Nanobody variants against bacterial serine acetyltransferase

The target is bacterial serine acetyltransferase: MVIHARTEIGDNCLVGQGVTIGGKANLHKAPKIGNFVYMAAGSRIIGDITIGNNVVIGVNAVVNKSVPDNCVVAGIPAKIIKRDIDIMDYMDV

The starting nanobody, numbered sequentially along its chain, is: EVQLVESGGGLVKPGGSLRLSCAASGFTLSNKNVAWFRQAPGKEREFVSAIFGADRTYHADSVKGRFTISRDNAKNSLYLQMNSLRAEDTAVYYCAAATRSTMRATVGAFDVWGQGTLVTVSS

Every structure is computed, and every effect comes from comparing predicted interfaces rather than from measurement.

The first candidate swaps the binder's phenylalanine 52 to tyrosine in CDR2 and alanine 105 to valine in CDR3. Phe52 rests against the target's Phe36, Met88 and Val93, and Ala105 also meets Val93. The pair is predicted to be deleterious, so the starting design remains the current lead. The variant cannot be placed reliably on the target. Added bulk may crowd this nonpolar patch, but neither swap can be blamed alone.

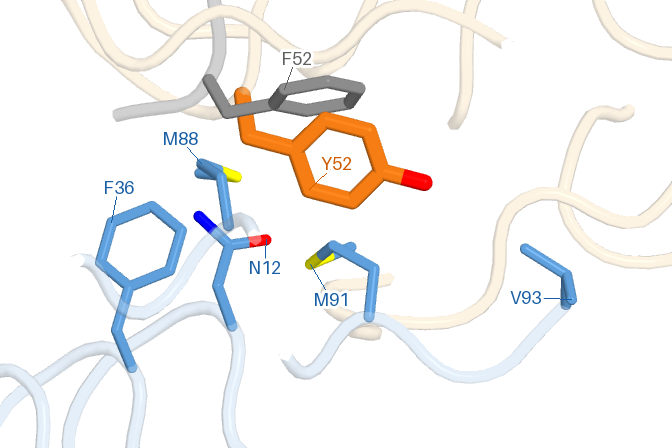
Phenylalanine 52 to tyrosine, with the old side chain gray, the new one orange, and target residues including Phe36, Met88 and Val93 blue. These views use one predicted model apiece and draw its polar contacts as dashes; the text goes by what most predictions agree on, which may be fewer bonds.

In CDR3, the next candidate changes methionine 103 to isoleucine and arginine 104 to leucine. Met103 touches the target's Asn12, Phe36, Met88, Met91 and Val93, with its backbone hydrogen-bonded to Asn12, while Arg104 bonds to the backbone of target Asp92. The result is a predicted loss. No dependable binding geometry emerges, perhaps because nonpolar packing and a polar link are disturbed together.

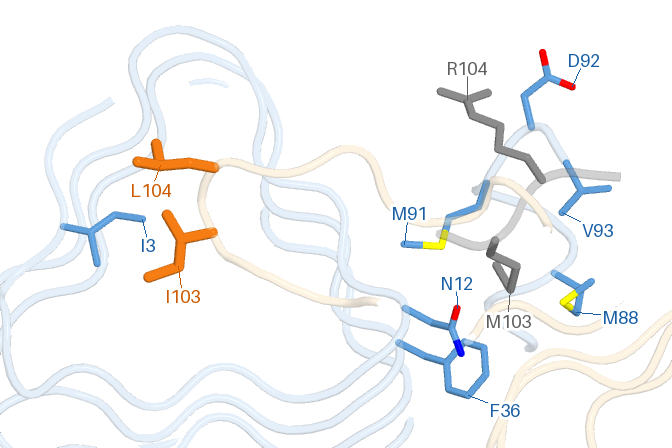
Methionine 103 to isoleucine and arginine 104 to leucine, overlaid on the earlier pose near target Phe36, Met91 and Asp92.

Asparagine 33 to tyrosine, in CDR1, comes with serine 101 to threonine, in CDR3. Asn33 hydrogen-bonds to target Asn12, and Ser101 lies against target Asp11 and Asn12, pairing backbones with the latter. A predicted loss follows. The modelled placement is uncertain, though larger side chains could plausibly disrupt the bonding around Asn12.

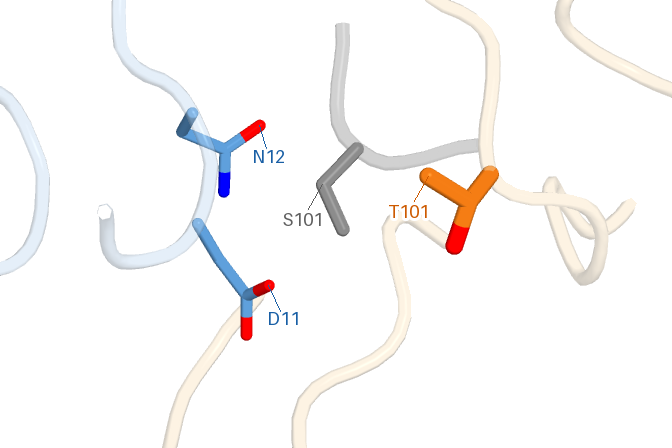
Serine 101 to threonine, overlaid on the earlier pose beside target Asp11 and Asn12.

Tyrosine 58 to lysine replaces a CDR2 ring that leans on the target's Met88 and Val93. This swap is predicted to be beneficial and gives a new lead. Lys58 still touches Val93 and adds a hydrogen bond to the Met88 backbone, so its flexible chain probably offers both packing and a well-placed donor. Elsewhere, the binder's framework Phe47 meets Val93 as Phe52 and Met103 leave it, Arg56 settles against target Asn54, and the Thr102 backbone bonds to target Asn12.

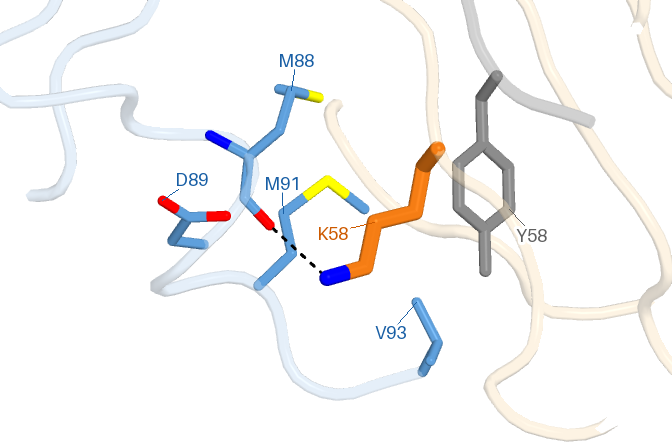
Tyrosine 58 to lysine, with target Met88, Asp89, Met91 and Val93.

With Lys58 in place, the next swap is methionine 103 to leucine. Met103 now sits among the target's Asn12, Leu14, Phe36, Ile87, Met88 and Met91. The outcome is a predicted gain, and leucine is carried forward. Leu103 gives up Leu14 and Met88 but reaches target Cys13, forming a hydrogen bond between their backbones, while the binder's Thr102 loses its bond to Asn12. The shorter side chain may let the loop seat more closely in this largely hydrophobic pocket.

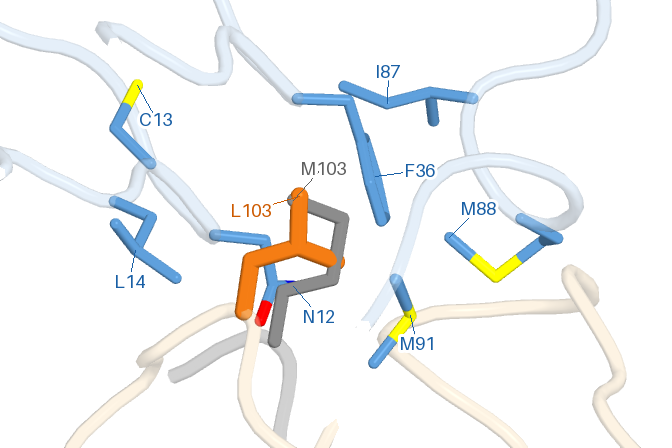
Methionine 103 to leucine, among target Asn12, Cys13, Phe36, Ile87 and Met91.

Serine 101 to phenylalanine is then combined with leucine 103 to isoleucine. Ser101 touches target Asp11 and pairs backbones with Asn12, and Leu103 occupies the pocket beside target Cys13. The predicted loss is large, and the complex has no trustworthy arrangement. A bulky ring at a polar site and altered branching in the pocket could each contribute.

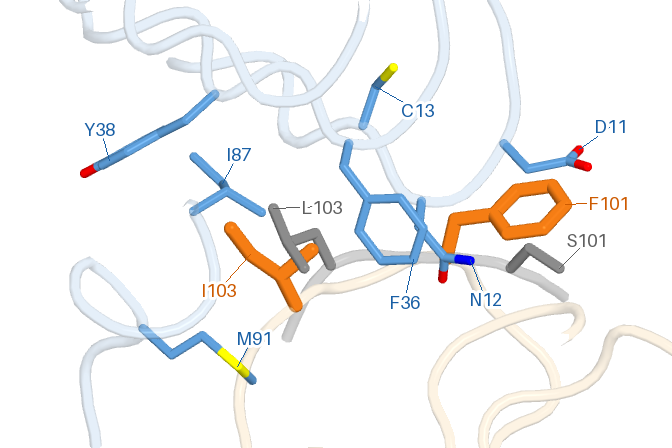
Serine 101 to phenylalanine and leucine 103 to isoleucine, near target Asp11, Asn12, Cys13 and Phe36.

Back in CDR2, arginine 56 to tryptophan alters a residue lying along the target's Phe36, Asn54 and Met88. It is predicted to be strongly deleterious. New contacts cannot be assigned with confidence, but a rigid indole may be unable to follow the surface as arginine does.

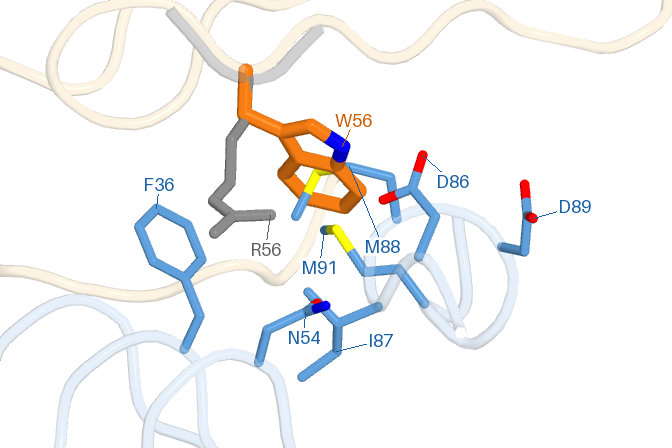
Arginine 56 to tryptophan, overlaid on the earlier pose near target Phe36, Asn54 and Met88.

Another candidate swaps leucine 103 to phenylalanine. Leu103 contacts the target's Asn12, Cys13, Phe36, Ile87 and Met91. A large predicted loss results. The ring reaches target Leu14 and Met88 but loses Cys13, backbone bond included, which suggests that extra hydrophobic contact cannot make up for a poorly seated loop.

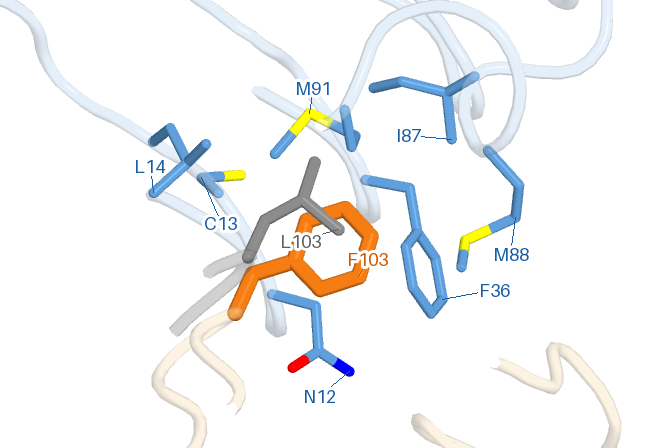
Leucine 103 to phenylalanine, among target Cys13, Leu14, Phe36 and Met88.

Serine 101 to asparagine and threonine 102 to isoleucine are tried together in CDR3. Ser101 meets target Asp11 and the Asn12 backbone, whereas Thr102 only grazes target Asn12 and Cys13. The candidate brings a predicted gain, and both swaps enter the current lead. Asn101 keeps the backbone pairing, rests against Asn12 and adds a hydrogen bond to Asp11, while Ile102 stays peripheral. An amide donating to a carboxylate is a plausible explanation, although neither swap is tested alone.

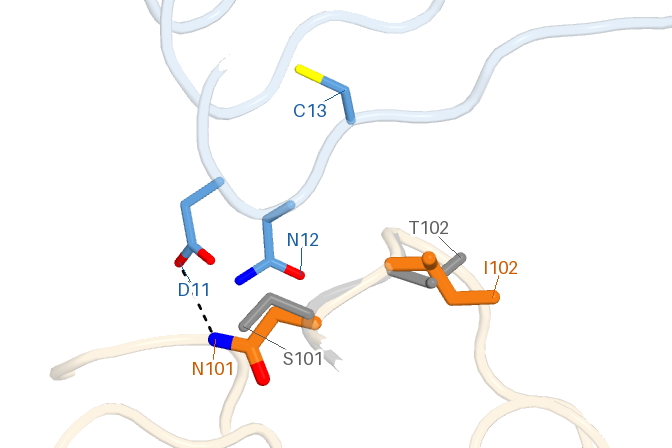
Serine 101 to asparagine and threonine 102 to isoleucine, beside target Asp11, Asn12 and Cys13.

On this background comes leucine 103 to isoleucine by itself. Leu103 still fills the pocket around target Phe36, Ile87 and Met91 and bonds to Cys13. The swap is predicted to be highly deleterious. Ile103 trades Ile87 for target Met88 and touches Cys13 without the backbone bond. Branching next to the main chain probably hinders that close pairing, even though the two residues are the same size.

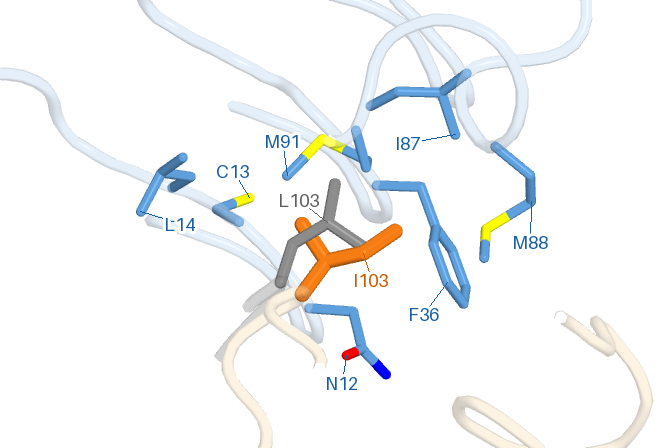
Leucine 103 to isoleucine, among target Cys13, Phe36, Ile87 and Met88.

Lysine 58 to tryptophan changes the CDR2 residue that hydrogen-bonds to the backbone of target Met88. This gives a predicted loss. Trp58 spreads over the target's Met88, Met91 and Val93 but lacks the bond. As with the original tyrosine, aromatic packing here seems to be worth less than lysine's polar link.

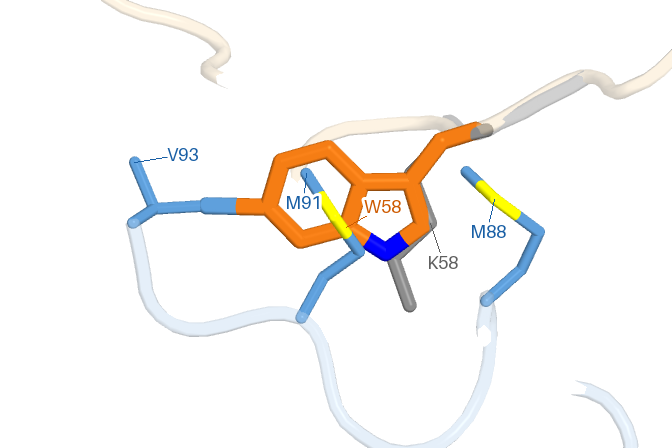
Lysine 58 to tryptophan, with target Met88, Met91 and Val93.

In CDR1, asparagine 33 to glutamine lengthens the residue that hydrogen-bonds to target Asn12. The predicted loss is large, and the binder's position becomes uncertain. Since the amide is retained, the site probably depends on its exact reach.

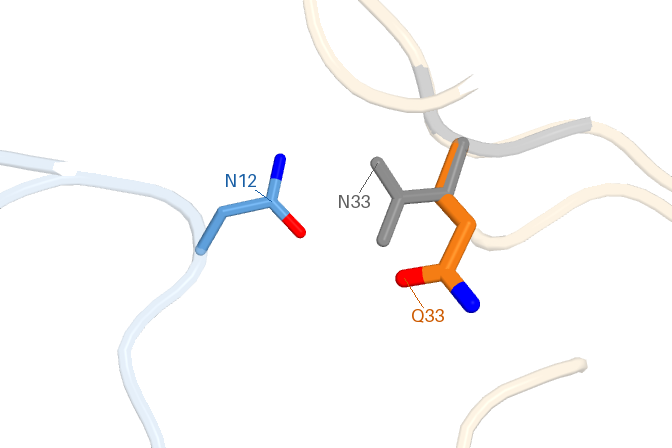
Asparagine 33 to glutamine, overlaid on the earlier pose beside target Asn12.

Leucine 103 to methionine puts the starting residue back where Leu103 meets the target's Cys13, Phe36, Ile87 and Met91. It is predicted to be deleterious. The Met103 backbone bonds to target Asn12 instead of Cys13, and the binder's Asn101 loses both its bond to target Asp11 and its packing against Asn12. The pocket residue thus appears to position its neighbors in the loop.

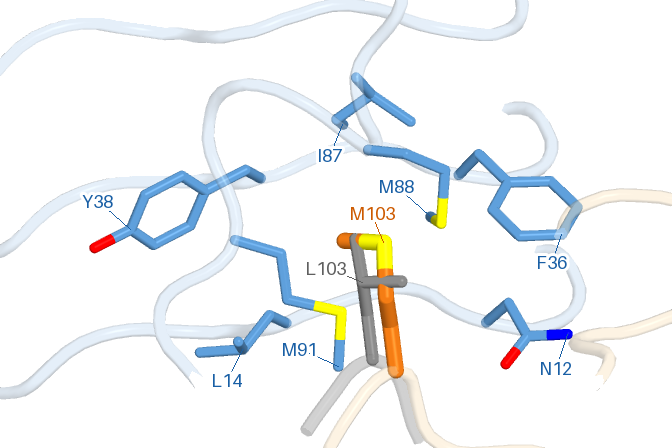
Leucine 103 to methionine, among target Asn12, Phe36, Ile87, Met88 and Met91.

The next candidate pairs asparagine 101 to serine with leucine 103 to phenylalanine. Asn101 bonds to the target's Asp11 and Asn12, and Leu103 to its Cys13. Together the swaps produce a large predicted loss. Ser101 preserves the Asn12 backbone pairing but not the Asp11 bond, and Phe103 touches Cys13 without bonding to it. Phenylalanine's earlier showing suggests it could account for much of the effect.

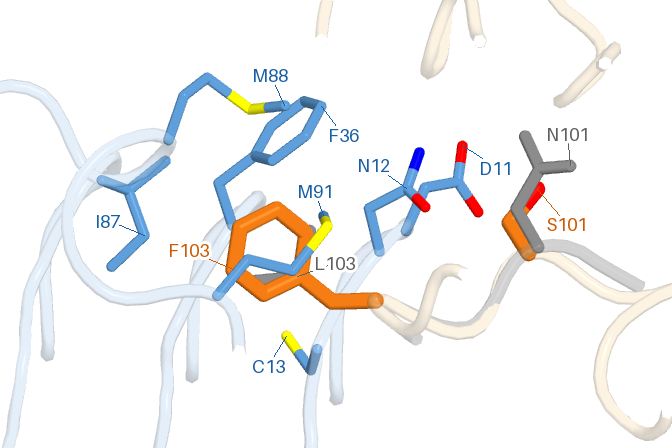
Asparagine 101 to serine and leucine 103 to phenylalanine, near target Asp11, Asn12, Cys13 and Phe36.

Phenylalanine 52 to histidine changes a CDR2 ring now nestled against the target's Asn12, Phe36, Met88 and Met91. The swap is predicted to be strongly deleterious and leaves no reliable model of the contacts. A smaller, more polar ring is probably a poor partner for the aromatic and methionine side chains there.

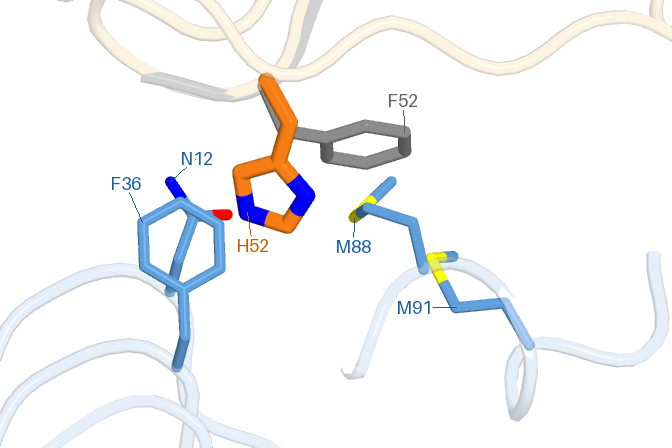
Phenylalanine 52 to histidine, overlaid on the earlier pose near target Asn12, Phe36, Met88 and Met91.

Isoleucine 102 to asparagine is combined with leucine 103 to methionine. Ile102 just brushes target Asn12 and Cys13, while Leu103 holds the pocket and the Cys13 backbone. A large predicted loss follows. Asn102 remains marginal, the Met103 backbone bonds to Asn12 in place of Cys13, and the binder's Asn101 loses its backbone pairing with Asn12. A new salt bridge from Arg56 to target Asp86 does not compensate. The loss exceeds that of methionine alone, so position 102 may influence loop shape despite its slight contact.

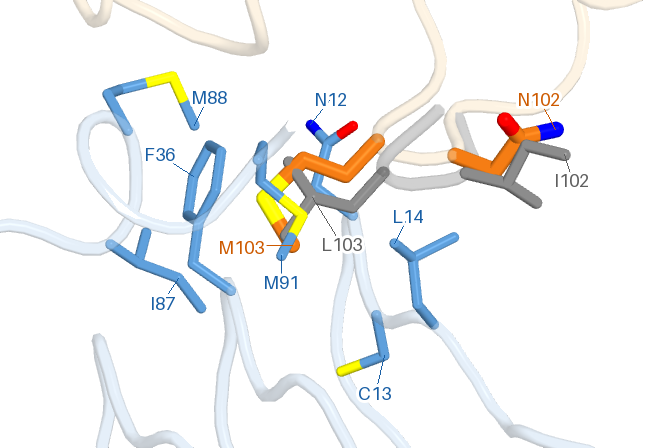
Isoleucine 102 to asparagine and leucine 103 to methionine, near target Asn12, Cys13, Leu14 and Phe36.

Arginine 56 to tyrosine replaces a CDR2 side chain that now lies across target Phe36 and Met88 and hydrogen-bonds to target Asn54. The predicted loss is large, with no well-defined complex. Like tryptophan, tyrosine may lack the flexible reach needed to combine that packing with a polar contact.

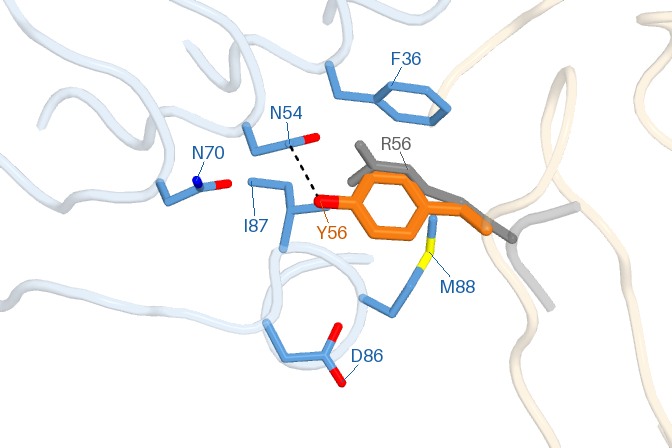
Arginine 56 to tyrosine, near target Phe36, Asn54, Asp86 and Met88.

The best design overall carries tyrosine 58 to lysine, serine 101 to asparagine, threonine 102 to isoleucine and methionine 103 to leucine. It shows a large predicted gain over the start, and its interface is modelled with confidence.

Its sequence is: EVQLVESGGGLVKPGGSLRLSCAASGFTLSNKNVAWFRQAPGKEREFVSAIFGADRTKHADSVKGRFTISRDNAKNSLYLQMNSLRAEDTAVYYCAAATRNILRATVGAFDVWGQGTLVTVSS

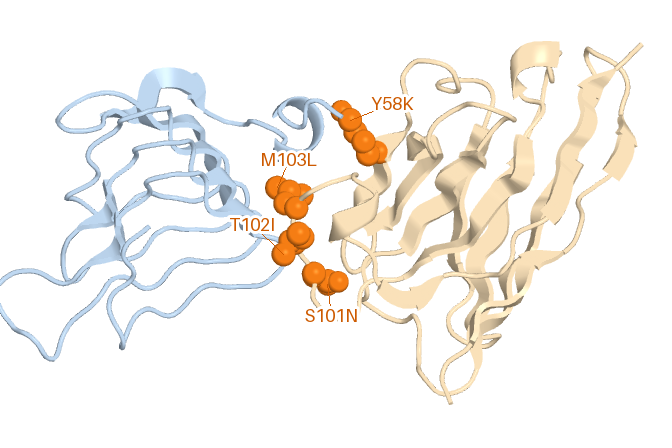
The whole final complex, with the target pale blue, the binder pale orange and the side chains that differ from the start as orange spheres.

The predictions favor a binder whose CDR3 pairs backbones with the target's Asn12 and Cys13 while filling the hydrophobic pocket at Phe36, Ile87 and Met91. Leucine suits binder position 103 best, with methionine poorer and isoleucine and phenylalanine much poorer. Asn101, bonding to target Asp11, is favored together with Ile102. Around this loop, the preferred binder keeps the short amide of Asn33 for target Asn12, the nonpolar ring of Phe52 for Phe36 and the nearby methionines, and the long, flexible donors Arg56 and Lys58 for target Asn54 and the Met88 backbone. The predictions argue against aromatic rings at binder positions 56 and 58, a polar ring at 52, a longer side chain at 33, and added packing that costs a hydrogen bond to the target's backbone.